# Substitutions in a minibinder against a ribonuclease HI family protein

The target is a ribonuclease HI family protein from an Elusimicrobiota bacterium.

Target sequence: MKYKLYFDGNKTPQGTSCSYVVTFGDKSILEETKILSQETTVNEAEYQGLLYGIERFLDYLKTLRVSPKDVELEIYGDSQLVIQQLKGVYECKKPSLRVLRSKIKNLLTNFLSYDFIWVNREQNLAK

Starting minibinder sequence: NPSPEVRAMTDPVLAHLMMIYSELVGEAAKAGGGRRRRAERKARETREFIIEILRDFERRAAQ

Computed backbone of the complex, before any changes:
Amino acid sequence: MKYKLYFDGNKTPQGTSCSYVVTFGDKSILEETKILSQETTVNEAEYQGLLYGIERFLDYLKTLRVSPKDVELEIYGDSQLVIQQLKGVYECKKPSLRVLRSKIKNLLTNFLSYDFIWVNREQNLAK
Amino acid sequence: NPSPEVRAMTDPVLAHLMMIYSELVGEAAKAGGGRRRRAERKARETREFIIEILRDFERRAAQ
Repeated sequence: MKYKLYFDGNKTPQGTSCSYVVTFGDKSILEETKILSQETTVNEAEYQGLLYGIERFLDYLKTLRVSPKDVELEIYGDSQLVIQQLKGVYECKKPSLRVLRSKIKNLLTNFLSYDFIWVNREQNLAK
Repeated sequence: NPSPEVRAMTDPVLAHLMMIYSELVGEAAKAGGGRRRRAERKARETREFIIEILRDFERRAAQ
């Protein structure tokens, strides 16, 4: 079964947050926004949106009695930096981002397969 | 307090399980051999879980 996960981070003077959307076919089946500390950078917010989305999606699969080993996950983000760092194309040097990436990669081993895909902001369902 | 029928039509988990079931039935119709058997088994498991949920709605309504 193929699912799509979109993630986004947002930082303004009014607040910092992260979001994700999971779709199956053309339907949004799961979406949430999480408030983050204002000290969170925009890149950290992007990574936290992905981490949060994967964690919540894994929990959701449990409620459906669906094994993540039956799931092919396509992951969409609109930050070239973040997507290319997740793909291993760009070096990820910042310790906070490396920690988040490590947690993400560990969780992704639960799925049958996964792929990281860049989309423009207009196509990012999480924003 | 919604009836079991209204709960069945509005429950998000049940709605998604119905989508999963439809996908698996379609996959089985297109596949052969081991892929078909696996899709058929998962479709049965999904259908049985849907029935469990519907039975639970009926039990709660009988309280």

Nothing here is measured: all structures and effects on binding are computed predictions.

## His16 and the target's aromatic patch

Applied to the starting design, which is the initial reference, H16F is predicted to strongly disfavor binding. Binder His16, on helix 2, hydrogen bonds to target Tyr3 and sits against target Tyr3, Phe24, Ile29, Tyr60 and Leu64. Phenylalanine keeps a ring but lacks the nitrogens needed for that bond. The mutant cannot be placed reliably on the target, so the missing bond is only a possible cause.

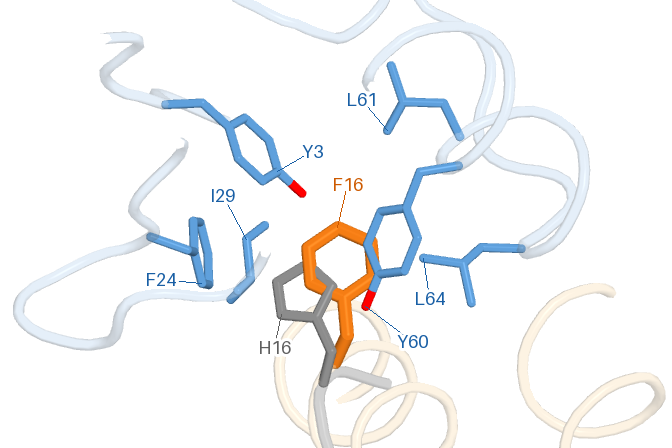
H16F beside target Tyr3, Phe24, Ile29, Tyr60 and Leu64, with the old side chain in gray, the new one in orange and target residues in blue. Throughout, dashed lines are the polar contacts of just the one model drawn; the text counts only contacts that most of the models share.

## Around target Leu64, Arg65 and Asp70

With E52R, the binder underperforms the reference in the model. Binder Glu52, on helix 3, forms a salt bridge with Arg65 in a target loop. Arginine puts a positive charge beside that residue, probably turning attraction into repulsion.

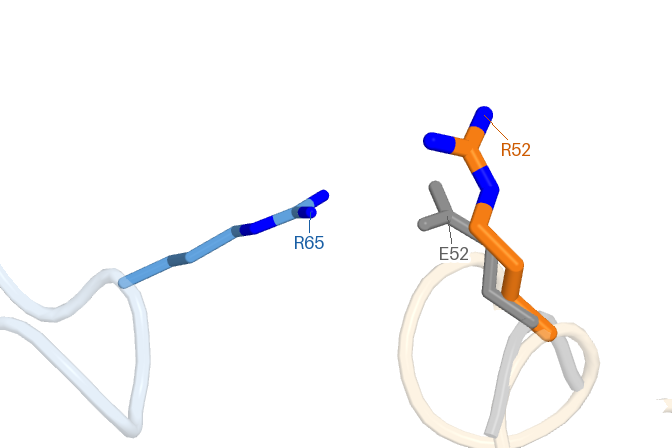
E52R beside target Arg65.

E52I gives a worse predicted binder. Isoleucine makes only marginal contact with target Arg65 and cannot form the salt bridge. Because a neutral residue also loses ground, the charge pair itself appears to contribute.

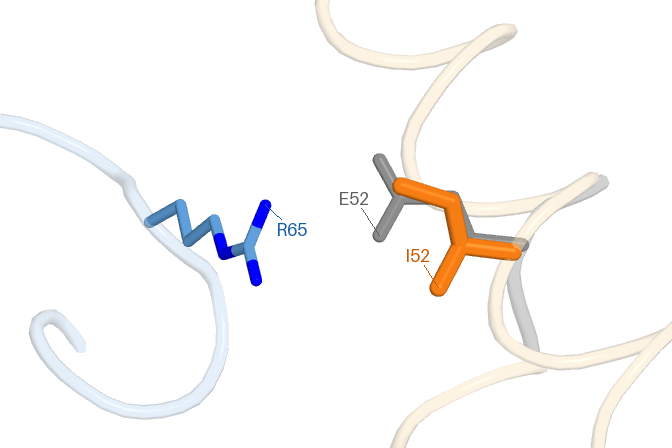
E52I beside target Arg65.

The computed affinity of the L17V mutant comes out behind that of the reference. Binder Leu17, on helix 2, rests against target Leu64, which the shorter valine hardly reaches. Neighboring binder His16 also loses its contact with target Tyr60, suggesting that leucine's reach helps seat this part of the helix.

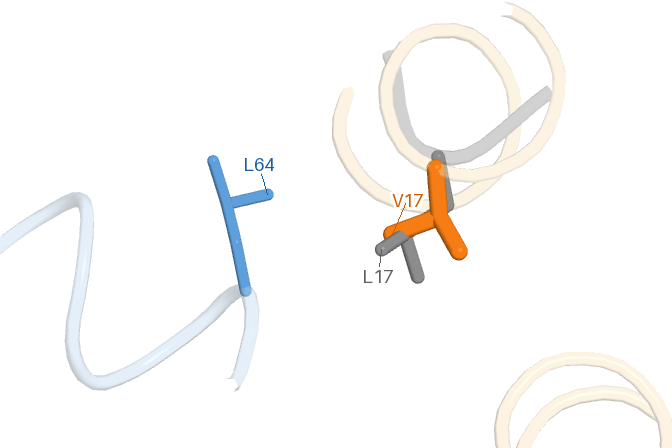
L17V beside target Leu64.

The K42A mutant is expected to lose affinity for the target. Binder Lys42, on helix 3, lies against target Asp70 and forms a salt bridge with it. Alanine gives up the charge and nearly all of the contact, so either loss could be responsible.

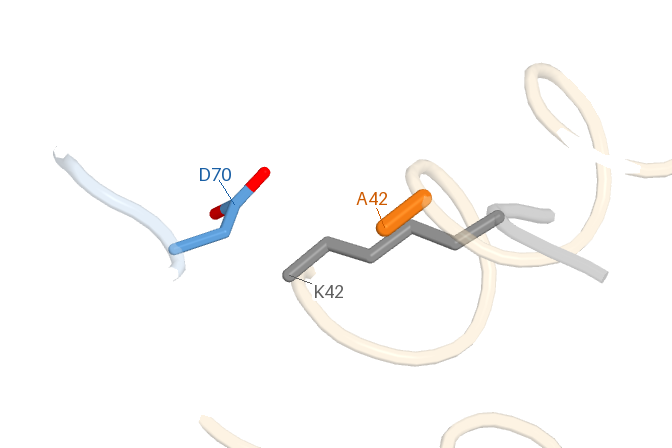
K42A beside target Asp70.

## Helix 2 and the target's strands

Applied to the reference, M19E is binding-neutral in the model and is not carried forward. Binder Met19 contacts target Phe24 and Lys27. Glutamate stays against Phe24 and pairs with the charge of Lys27, plausibly trading nonpolar contact for a salt bridge of similar worth.

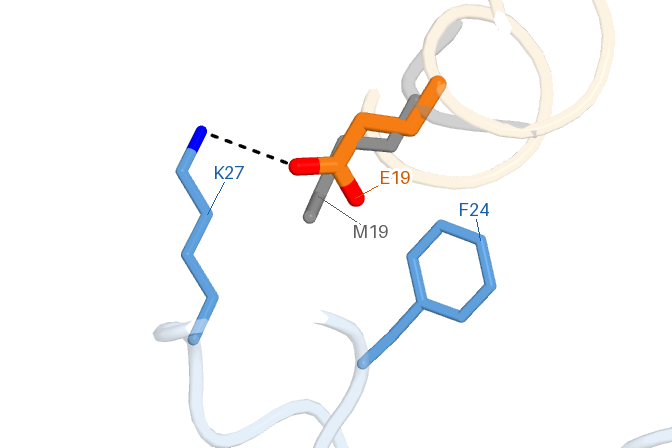
M19E beside target Phe24 and Lys27.

With H16R, the binder is predicted to underperform the reference by a wide margin. No dependable bound structure emerges. Arginine can donate hydrogen bonds, but it is long and charged, and may fit poorly in the largely nonpolar site beside target Tyr3 that histidine occupies.

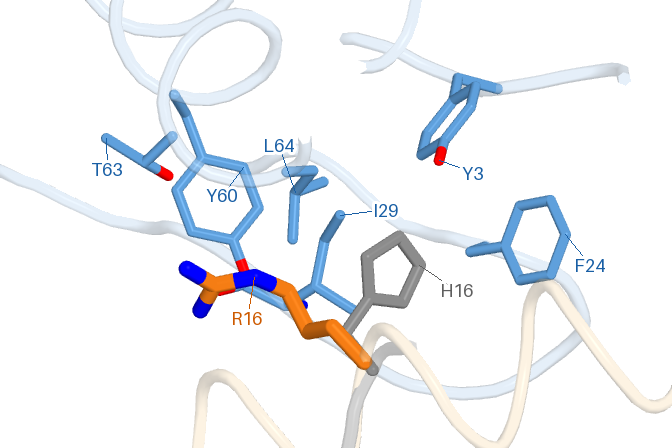
H16R laid onto the earlier design's pose, with target Tyr3, Phe24, Ile29, Tyr60 and Leu64.

## Around target Thr63, Phe24 and Asp70

F49Y gives a better predicted binder and becomes the reference. Binder Phe49, on helix 3, lies against target Leu64 and Arg65. Tyrosine preserves both contacts and adds a hydrogen bond to the backbone of target Thr63. The gain likely comes from the hydroxyl, which finds a polar partner while the ring keeps its packing.

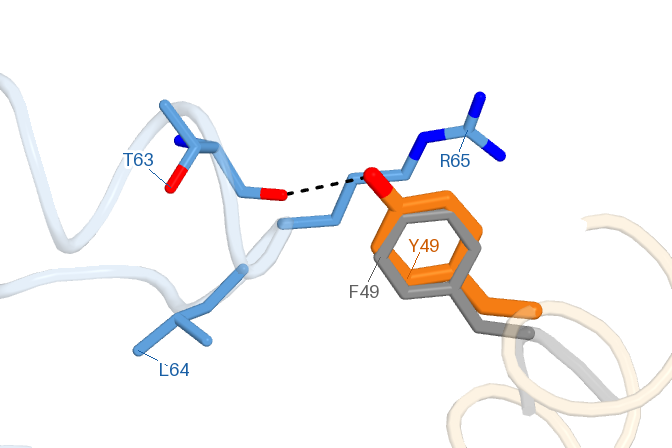
F49Y beside target Thr63, Leu64 and Arg65.

The modelled affinity of the E23D mutant, set against the new reference, comes out about even. Binder Glu23, on helix 2, touches target Phe24, as does the shorter aspartate. Neither forms a salt bridge with the target, which may explain why the length of the acid matters little. Glu23 stays in the reference.

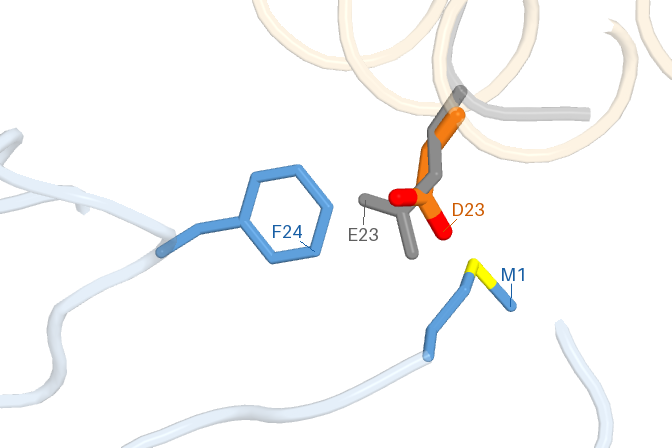
E23D beside target Met1 and Phe24.

The K42I mutant is expected to roughly keep the affinity of the reference and is not adopted. Isoleucine loses the salt bridge to target Asp70 but, unlike alanine, stays packed against it. Binder Arg41 now pairs with Asp70, although binder Glu45 also brings a like charge close. Binder Ile20 regains a contact with target Phe24, present at the start but absent after F49Y. The retained packing and replacement salt bridge may together offset the loss of lysine.

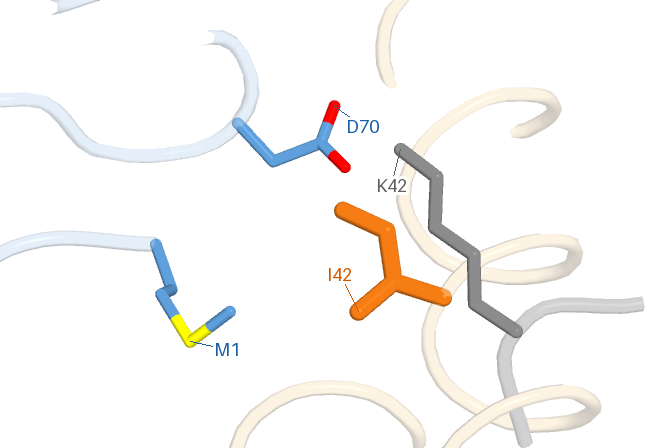
K42I with target Met1 and Asp70.

Applied to the reference, K42E strongly disfavors predicted binding. Glutamate replaces the salt bridge with a negative charge next to target Asp70. Since a neutral isoleucine is tolerated here, repulsion is a likelier explanation for the large drop than the loss of lysine alone.

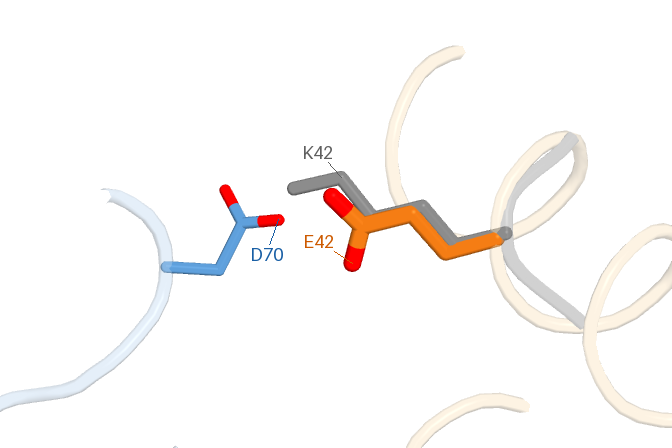
K42E beside target Asp70.

## Packing near target Leu64 and Met1

With Y49M, the binder falls far short of the reference in the model. Methionine still contacts target Leu64 and Arg65, but the hydrogen bond to the Thr63 backbone is gone. Binder Glu52 also loses its salt bridge to target Arg65, and binder His16 its contact with target Leu64. A new hydrogen bond from His16 to target Tyr60 and contact between binder Ile20 and target Phe24 do not make up the difference. The rigid ring may help hold the wider interface in register.

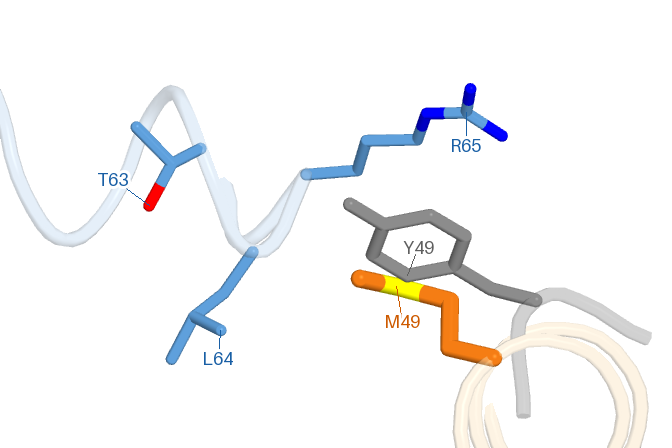
Y49M beside target Thr63, Leu64 and Arg65.

I20M gives a worse predicted binder. In the reference, binder Ile20 on helix 2 touches target Met1, whereas methionine also reaches target Phe24 and Val66. The contacts do not explain the decline, though ordering a more flexible side chain could carry a cost.

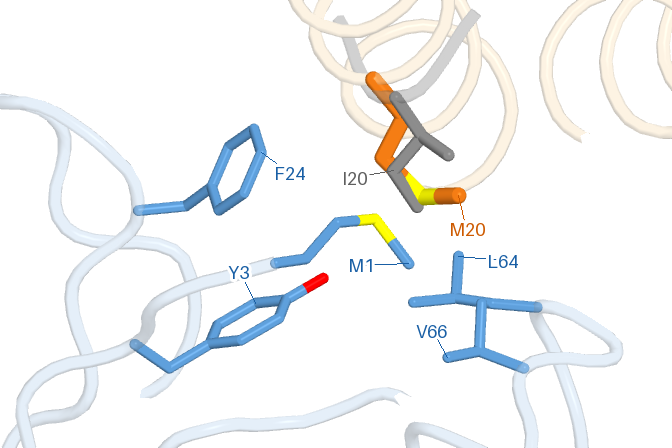
I20M among target Met1, Tyr3, Phe24, Leu64 and Val66.

The computed affinity of the Y49D mutant comes out far behind that of the reference. Its position on the target is too uncertain to assign contacts. A short, charged aspartate presumably cannot replace the ring against target Leu64 and Arg65, even though its charge complements the arginine.

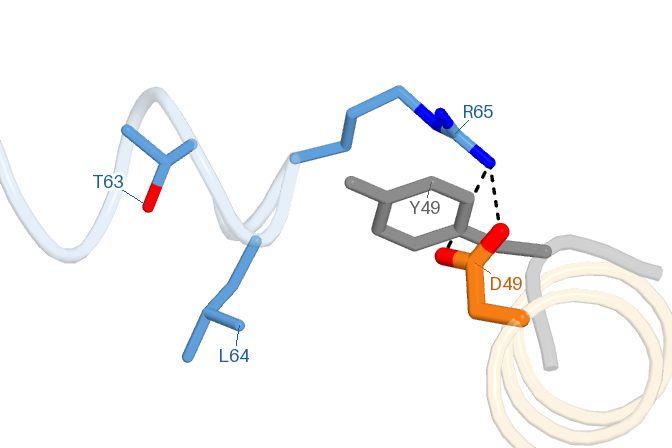
Y49D beside target Thr63, Leu64 and Arg65.

## Around target Tyr3 and Phe24

The H16A mutant is expected to lose much of its affinity for the target. As with phenylalanine and arginine at this position, the model finds no trustworthy binding mode. Alanine removes both the ring and the hydrogen bond to target Tyr3. Together, these mutants suggest that the site needs histidine's combination of a compact ring and a polar edge.

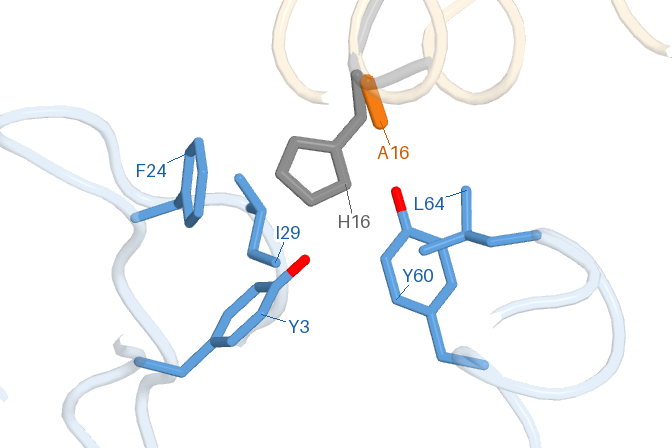
H16A laid onto the earlier design's pose, with target Tyr3, Phe24, Ile29, Tyr60 and Leu64.

Applied to the reference, E23Y is predicted to favor binding and is carried forward. Tyrosine keeps the contact that binder Glu23 makes with target Phe24 and extends to target Met1. An aromatic ring probably suits these nonpolar side chains better than either glutamate or aspartate does.

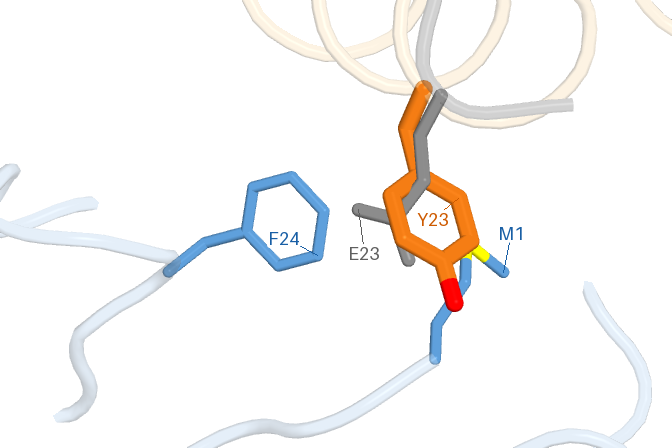
E23Y beside target Met1 and Phe24.

## The whole interface

The best design overall carries F49Y/E23Y. It is predicted to bind better than the starting design, and its interface is modelled with confidence.

Final minibinder sequence: NPSPEVRAMTDPVLAHLMMIYSYLVGEAAKAGGGRRRRAERKARETREYIIEILRDFERRAAQ

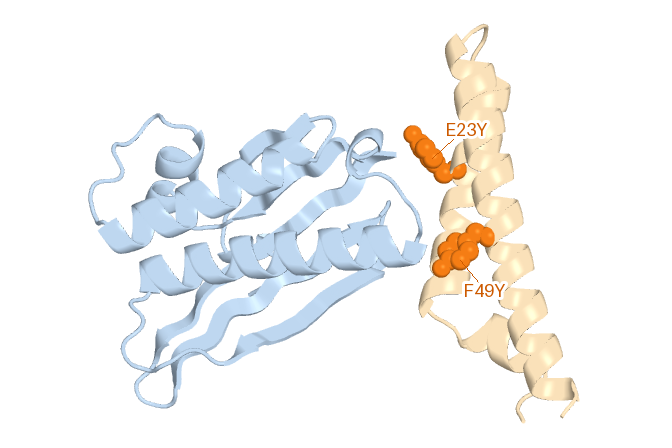
The final complex, with the target in pale blue, the binder in pale orange and the F49Y/E23Y side chains as orange spheres.

The predictions favor a binder anchored by His16 on helix 2 and Tyr49 on helix 3. Each combines ring packing with a hydrogen bond, His16 to target Tyr3 and Tyr49 to the backbone of target Thr63. Around these anchors, they favor binder Leu17 against target Leu64, binder Ile20 against target Met1, and an aromatic binder Tyr23 across target Met1 and Phe24.

Among the charged contacts, the model prefers glutamate at binder position 52, opposite target Arg65. Binder position 42 accepts either lysine, which pairs with target Asp70, or isoleucine, which keeps the packing while binder Arg41 supplies the charge. Binder position 19 tolerates methionine or glutamate.

The predictions argue against replacing binder His16, removing the ring at position 49, shortening positions 17 or 42 until they lose contact, and placing like charges beside target Arg65 or Asp70. They also caution against pursuing extra contacts for their own sake, since methionine at binder position 20 reaches more of the target yet is predicted to bind less well.